User: The target is the Enterobacteriaceae Tip attachment protein J C-terminal receptor binding domain-containing protein.

Target sequence: MSGNVNANSGTLNNVTINQNCRILGKLSANQIEGDIVKTVGKAFPRNGSYASGTITVTVYDDQAFDRQIVVPPVLFRGGKHENFNSNNQQSYWYSTCKLQVLKNGQEIFQQPATDVSRVFSSVIDMPAGHGHVTLTFNVSSYGANNWTPTTSISDLLVVVMKKSTAGISIS

Starting minibinder: SAAEEVIRTYVSQSLFLGDRHPREFRRIVLRNAVRATREEARQAAGSREQLRRLFEIAREQLSAFERRFDFTVPGLELLSDLDN

Predicted structure:
């Protein structure tokens, strides 16, 4: 069809829009396919009661617009083990949960946690055309002496979204 | 306490991210934050009263965000049930 179509109301079925579309009202996000927001979630690998292993997230440089890779906060800590000394006094030992995060092989975070949880979060810019981004999340756990460690780490969530260009200034 | 500070920091960081981005991103991040806060509080609390306080700290920040941005935080009720 060549020309304009004006209508006050109606339903359209099986329509192709080959070029630009301007919507002055609302469009439901549930109806949009594509890469405006992508989310990946995964529990960290475990060996029984303790976290041990690797999660690798690769964001391919396959879009024509700049993106942000957001890692919402991850909480991790050691587990508690009850112990008694020779005077039958109660004490607690804590195992260790260590999180290491690499961006394209370069370490951007590494910390152990014992009796107090630690937090990791990040926002990573991904300009279009500057290559893939690979995030590597290495978790390991270890205890003390001859007891089986228990550790805790929250699930990993990684959100990739189109970078906002709305003005934000810091002074 | 250390546990209170961890939860306050974690929730604040999650809200900061939620504040800066579209509504669907807020929902994803804050739902994750509620779940992780509940598990952290349950592990860190040494008593039922400390658990209630840790939940309260998180709920106060999340509820303030709801009022300020007219936004419903998914799963916020999970921070009211001490027996789950």

Expert: All structures and binding changes here are computed predictions, not laboratory measurements.

User: What do the binder mutations S14R and L17K do?

Expert: In helix 1, S14 grazes target P73, while L17 rests on target V70 and P72. The pair is predicted to be harmful, and no reliable pose emerges. Long, charged side chains probably suit this nonpolar patch poorly, though either could be responsible. The starting design remains the parent, on which the next candidate is built.

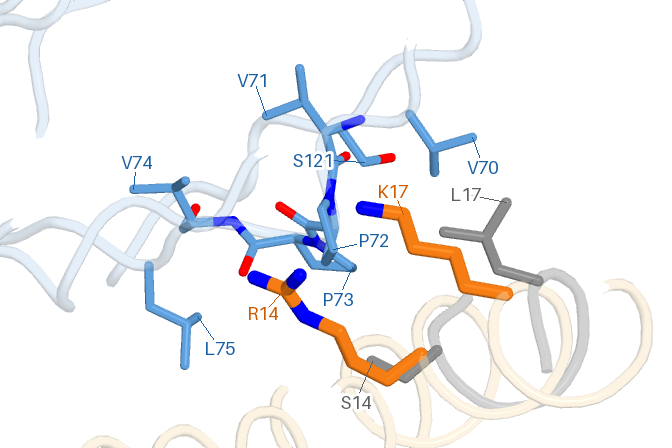
S14R and L17K are overlaid on the parent's pose near target V70, P72 and P73, with old side chains gray, new ones orange and target residues blue. Throughout, dashed lines are the polar contacts of just the one model drawn; some don't hold up in repeat predictions, and the text doesn't count them.

User: What about E40L in helix 2?

Expert: E40 lies against target L75 and hydrogen-bonds to target S117. Leucine is expected to reduce affinity. The binder's placement becomes uncertain, plausibly because leucine offers nonpolar contact but cannot make that hydrogen bond.

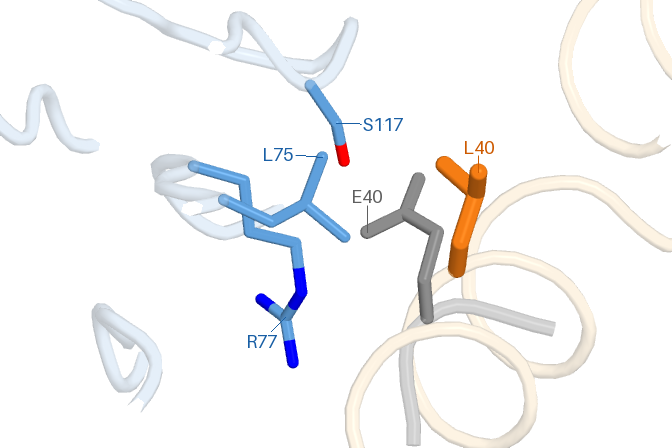
E40L is shown with target L75, R77 and S117.

User: How does D19S fare?

Expert: D19, in helix 1, has no consistent target contact. This candidate is predicted to bind far more tightly and becomes the parent. S19 only brushes target S171, but binder Q43 gains contact with target R77. Removing a negative charge may help the binder settle, although the local contact hardly explains so large a gain.

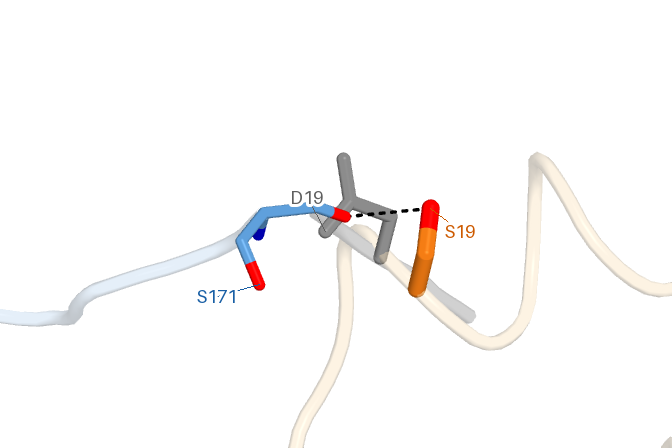
D19S appears beside target S171.

User: And Q13G?

Expert: Q13 sits in helix 1, lightly touching target P73, V119 and S121. Glycine is computed to be strongly unfavorable, leaving no dependable pose. It removes the side chain and probably makes the helix more flexible too.

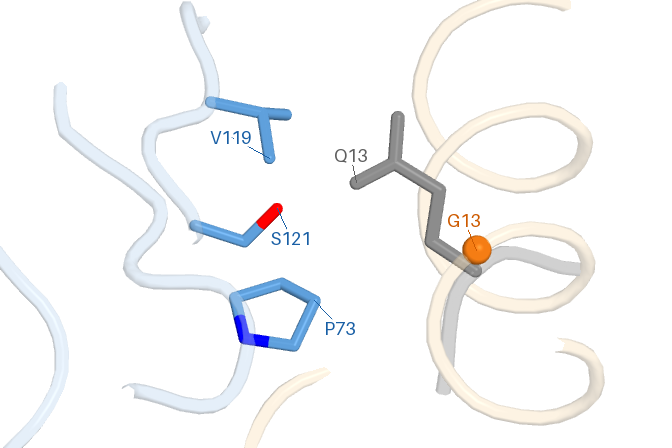
Q13G is drawn with target P73, V119 and S121.

User: What happens with P22I?

Expert: P22, in the loop between helices 1 and 2, skims target D35 and M161. The mutation is predicted to be very damaging. The complex cannot be modelled with confidence, so the cause is unclear, but a bulky, branched side chain may fit this turn badly.

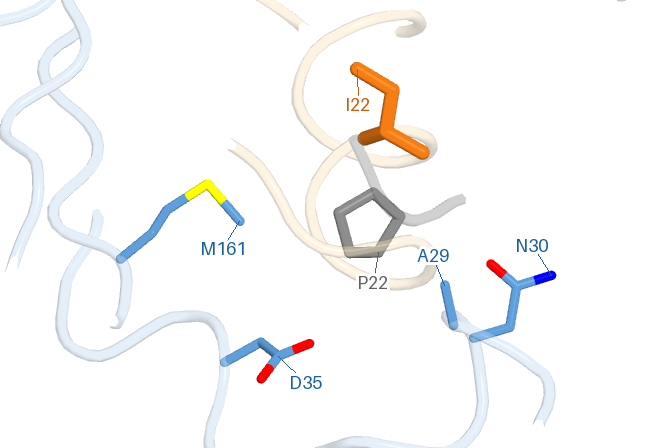
P22I is overlaid on the parent's pose near target D35 and M161.

User: Suppose F25Y and A36G come together?

Expert: Both are in helix 2, where F25 meets target I36, V70 and V159, and A36 grazes target L75 and S154. The pair is predicted to be harmless but brings no gain, so the parent stays. Y25 keeps V70 and V159 and trades I36 for target M161, while G36 just reaches L75. Binder L17 loses target P72, binder R20 loses target I170, and binder E40 loses a salt bridge to target R77. The retained aromatic ring may preserve enough packing.

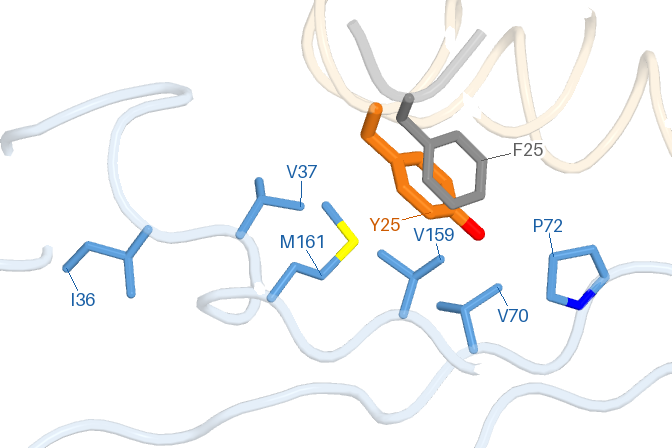
F25Y is shown among target I36, V70, V159 and M161.

User: What does A2Y do?

Expert: A2, at the start of helix 1, rests on target V116. With tyrosine, the binder is predicted to bind much more weakly. Y2 still meets V116, but binder Q43 loses target R77. Perhaps the large ring nudges the binder enough to disturb contacts farther away.

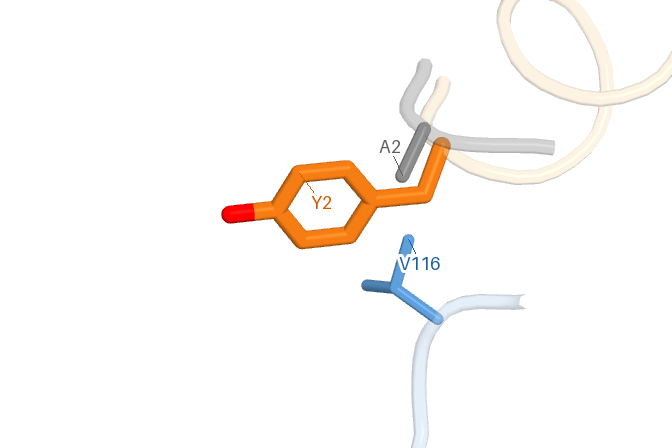
A2Y appears next to target V116.

User: How about G18A?

Expert: G18, in helix 1, makes no lasting contact with the target. Alanine is expected to enhance affinity greatly, and it joins D19S in the parent. A18 has no lasting contact either, and binder R20 loses target I170, so contacts do not explain the gain. Alanine favors helices more than glycine does and may steady the segment carrying binder L17.

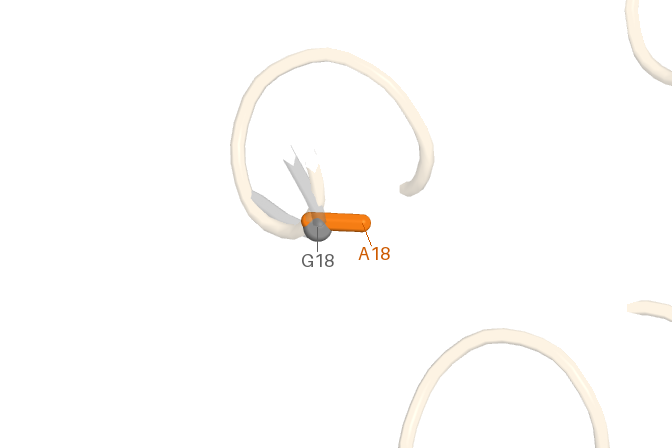
G18A is shown with no target residue close enough to draw.

User: What follows from F25V with E40K?

Expert: F25 now covers target V70, V159 and M161. E40 touches target L75, forms a salt bridge with target R77 and hydrogen-bonds to target S117. The combination is computed to be highly unfavorable, with no trustworthy pose. Valine probably covers less of the hydrophobic patch, and lysine may repel R77, but their effects cannot be separated.

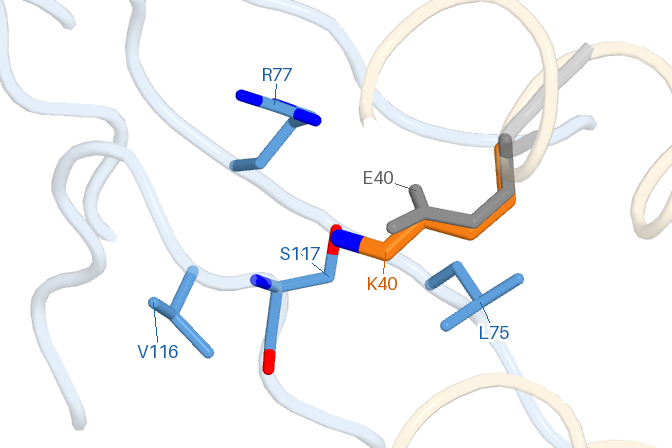
E40K is overlaid on the parent's pose near target L75, R77 and S117.

User: And P22S in the loop?

Expert: P22 makes only glancing contact with target M161. Serine is predicted to be tolerated, with essentially no change, and is not carried forward here. S22 has no steady partner, while binder F25 picks up target I36. Proline thus seems dispensable, which suggests that isoleucine's problem is its bulk or shape.

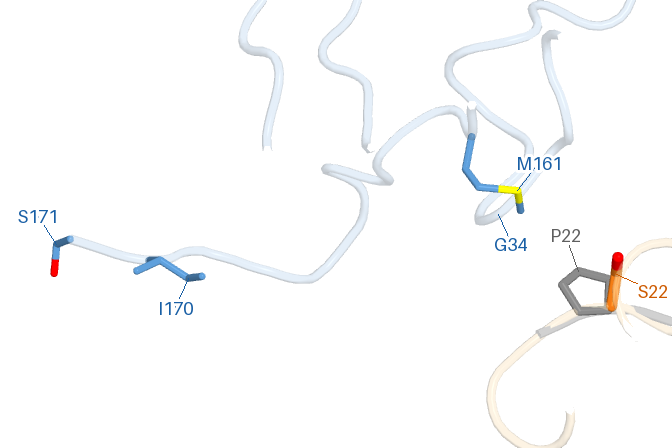
P22S is drawn with target G34, M161, I170 and S171.

User: What about Q13N plus F25L?

Expert: Q13 brushes target P73, V119 and S121, and F25 lies over target V70, V159 and M161. This candidate is predicted to bind far more weakly. N13 no longer reaches S121, and L25 keeps only V159. Both replacements preserve the general chemistry but seem to lack reach, and neither can be blamed alone.

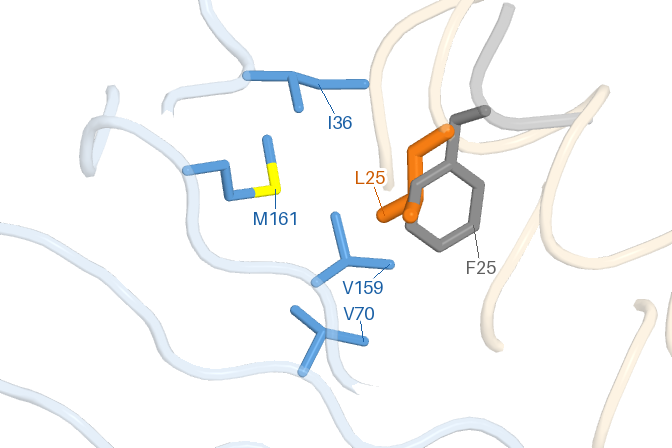
F25L appears with target I36, V70, V159 and M161.

User: How do R35S and A36V fare?

Expert: In helix 2, R35 just reaches target D155, and A36 skims target L75 and S154. Together the mutations are predicted to be very harmful. S35 loses its contact, while V36 presses more fully on both neighbors. Binder Q13 gains a hydrogen bond to target S121 and binder P22 settles on target M161, but binder L17 loses target P72 and binder E40 loses its salt bridge to target R77. The missing positive charge near D155, crowding by valine, or both may outweigh the gains.

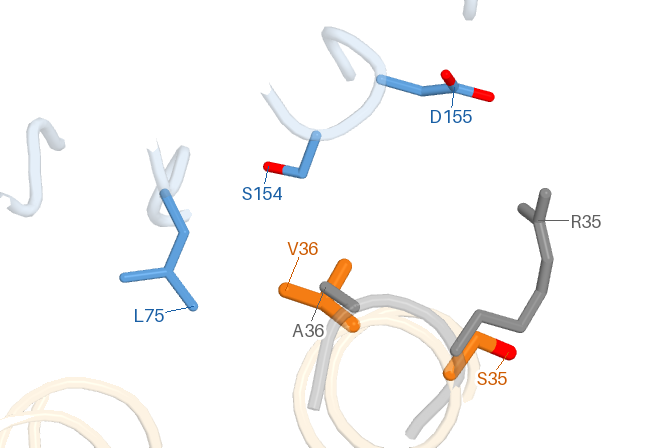
R35S and A36V are shown with target L75, S154 and D155.

User: What happens with F25H and I28V?

Expert: F25 sits on target V70, V159 and M161, and I28, a turn along helix 2, on target L157. The pair is expected to reduce affinity sharply. The binder shifts, with H25 meeting target V37 and hydrogen-bonding to target T39, while V28 keeps L157. Binder Q13 bonds to target S121, and binder H21 and P22 reach target V159 and V37, respectively. These contacts may not repay the loss of phenylalanine's hydrophobic cover, though I28V could contribute.

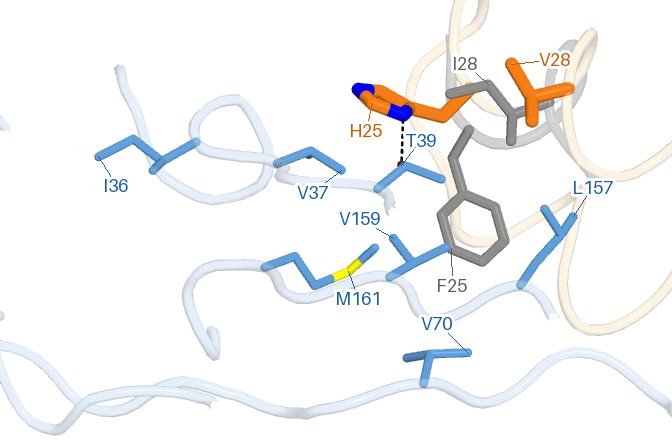
F25H and I28V are drawn with target V37, T39, V70, L157 and V159.

User: And H21M together with P22S?

Expert: In the loop, H21 lightly touches target Q68 and M161, and P22 grazes M161. The combination is predicted to be advantageous and becomes the parent. The pose moves, and M21 lies across target V70, V159 and M161, while S22 has no steady contact. Binder Q13 hydrogen-bonds to target S121, binder S14 meets target P73, binder L17 trades target P72 for I170, and binder F25 leaves M161. Since P22S alone changes little, methionine probably supplies the benefit by fitting its flexible, nonpolar chain onto the hydrophobic patch.

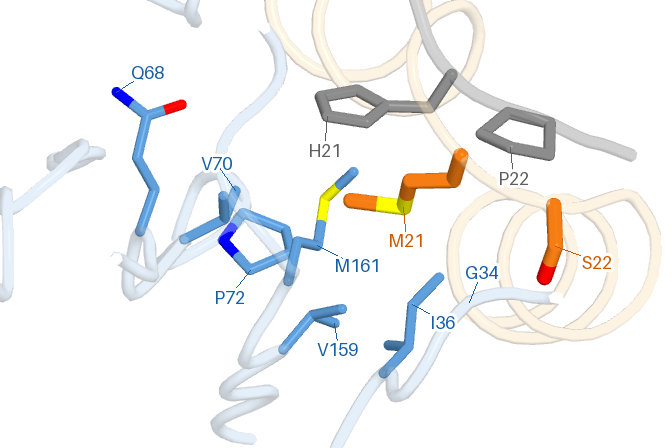
H21M and P22S appear with target Q68, V70, V159 and M161.

User: What does N32H with E40L do?

Expert: N32, in helix 2, leans on target L157, while E40 meets target L75 and hydrogen-bonds to target S117. These mutations are predicted to be severely damaging, and no convincing pose results. E40L is already unfavorable alone in the starting design, so it likely contributes, but histidine's share is unknown.

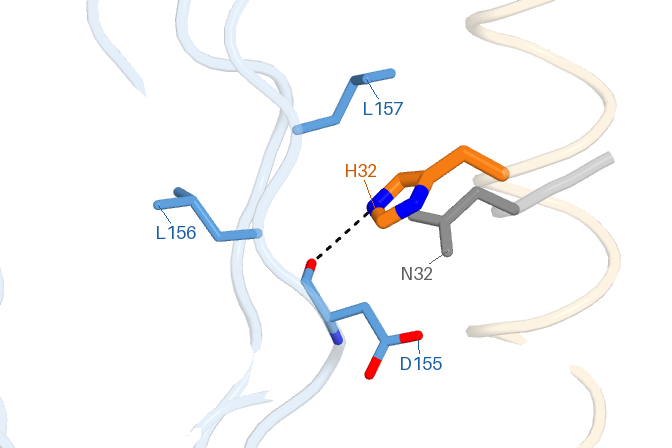
N32H is shown beside target D155, L156 and L157.

User: How about Q13M and F25E?

Expert: Q13 hydrogen-bonds to target S121, and F25 now rests against target K38. The pair is computed to be neutral, so the parent is kept. M13 exchanges the hydrogen bond for packing against target P73 and V119, E25 meets target V37, and binder I28 gains target T39. With binder M21 covering the hydrophobic patch, the ring at position 25 may matter less, although the two mutations could also offset each other.

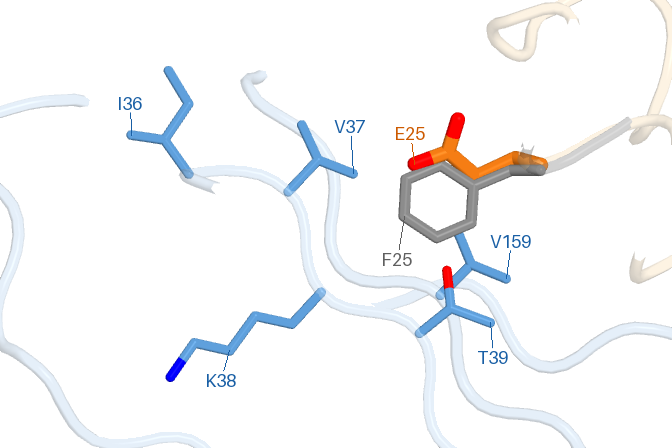
F25E is drawn with target V37, K38 and T39.

User: Which design comes out best overall?

Expert: The candidate carrying G18A, D19S, H21M and P22S. It is predicted to bind far more tightly than the start, with a confidently modelled interface.

Final sequence: SAAEEVIRTYVSQSLFLASRMSREFRRIVLRNAVRATREEARQAAGSREQLRRLFEIAREQLSAFERRFDFTVPGLELLSDLDN

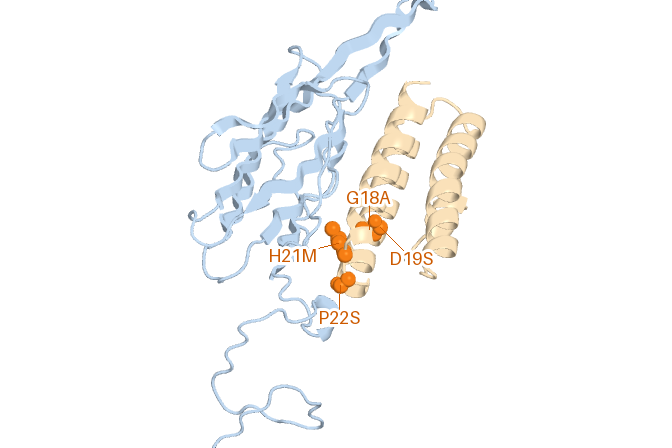
The whole final complex shows the target in pale blue and the binder in pale orange, with side chains that differ from the start as orange spheres.

User: What does this target want from a binder?

Expert: The predictions favor nonpolar cover over target V70, V159 and M161, supplied by binder M21 or, in earlier parents, an aromatic ring at position 25. Around it, binder L17 covers target V70 and I170, binder Y10 meets target P73, L75 and V119, and binder V29 and N32 share target L157.

The favored polar contacts are binder E40 with target S117 and binder Q43 with target S152 and R77. Binder position 13 seems to need a long side chain, glutamine or possibly methionine. Small residues suit the binder's margins: alanine at 2 and 18, serine at 19, and serine or proline at 22.

The predictions disfavor bulk at binder positions 2 and 22, glycine at 13 and loss of glutamate at 40. Less certainly, because the evidence comes from paired mutations, they also disfavor positive charges at 14 and 17, and serine at 35 alongside valine at 36.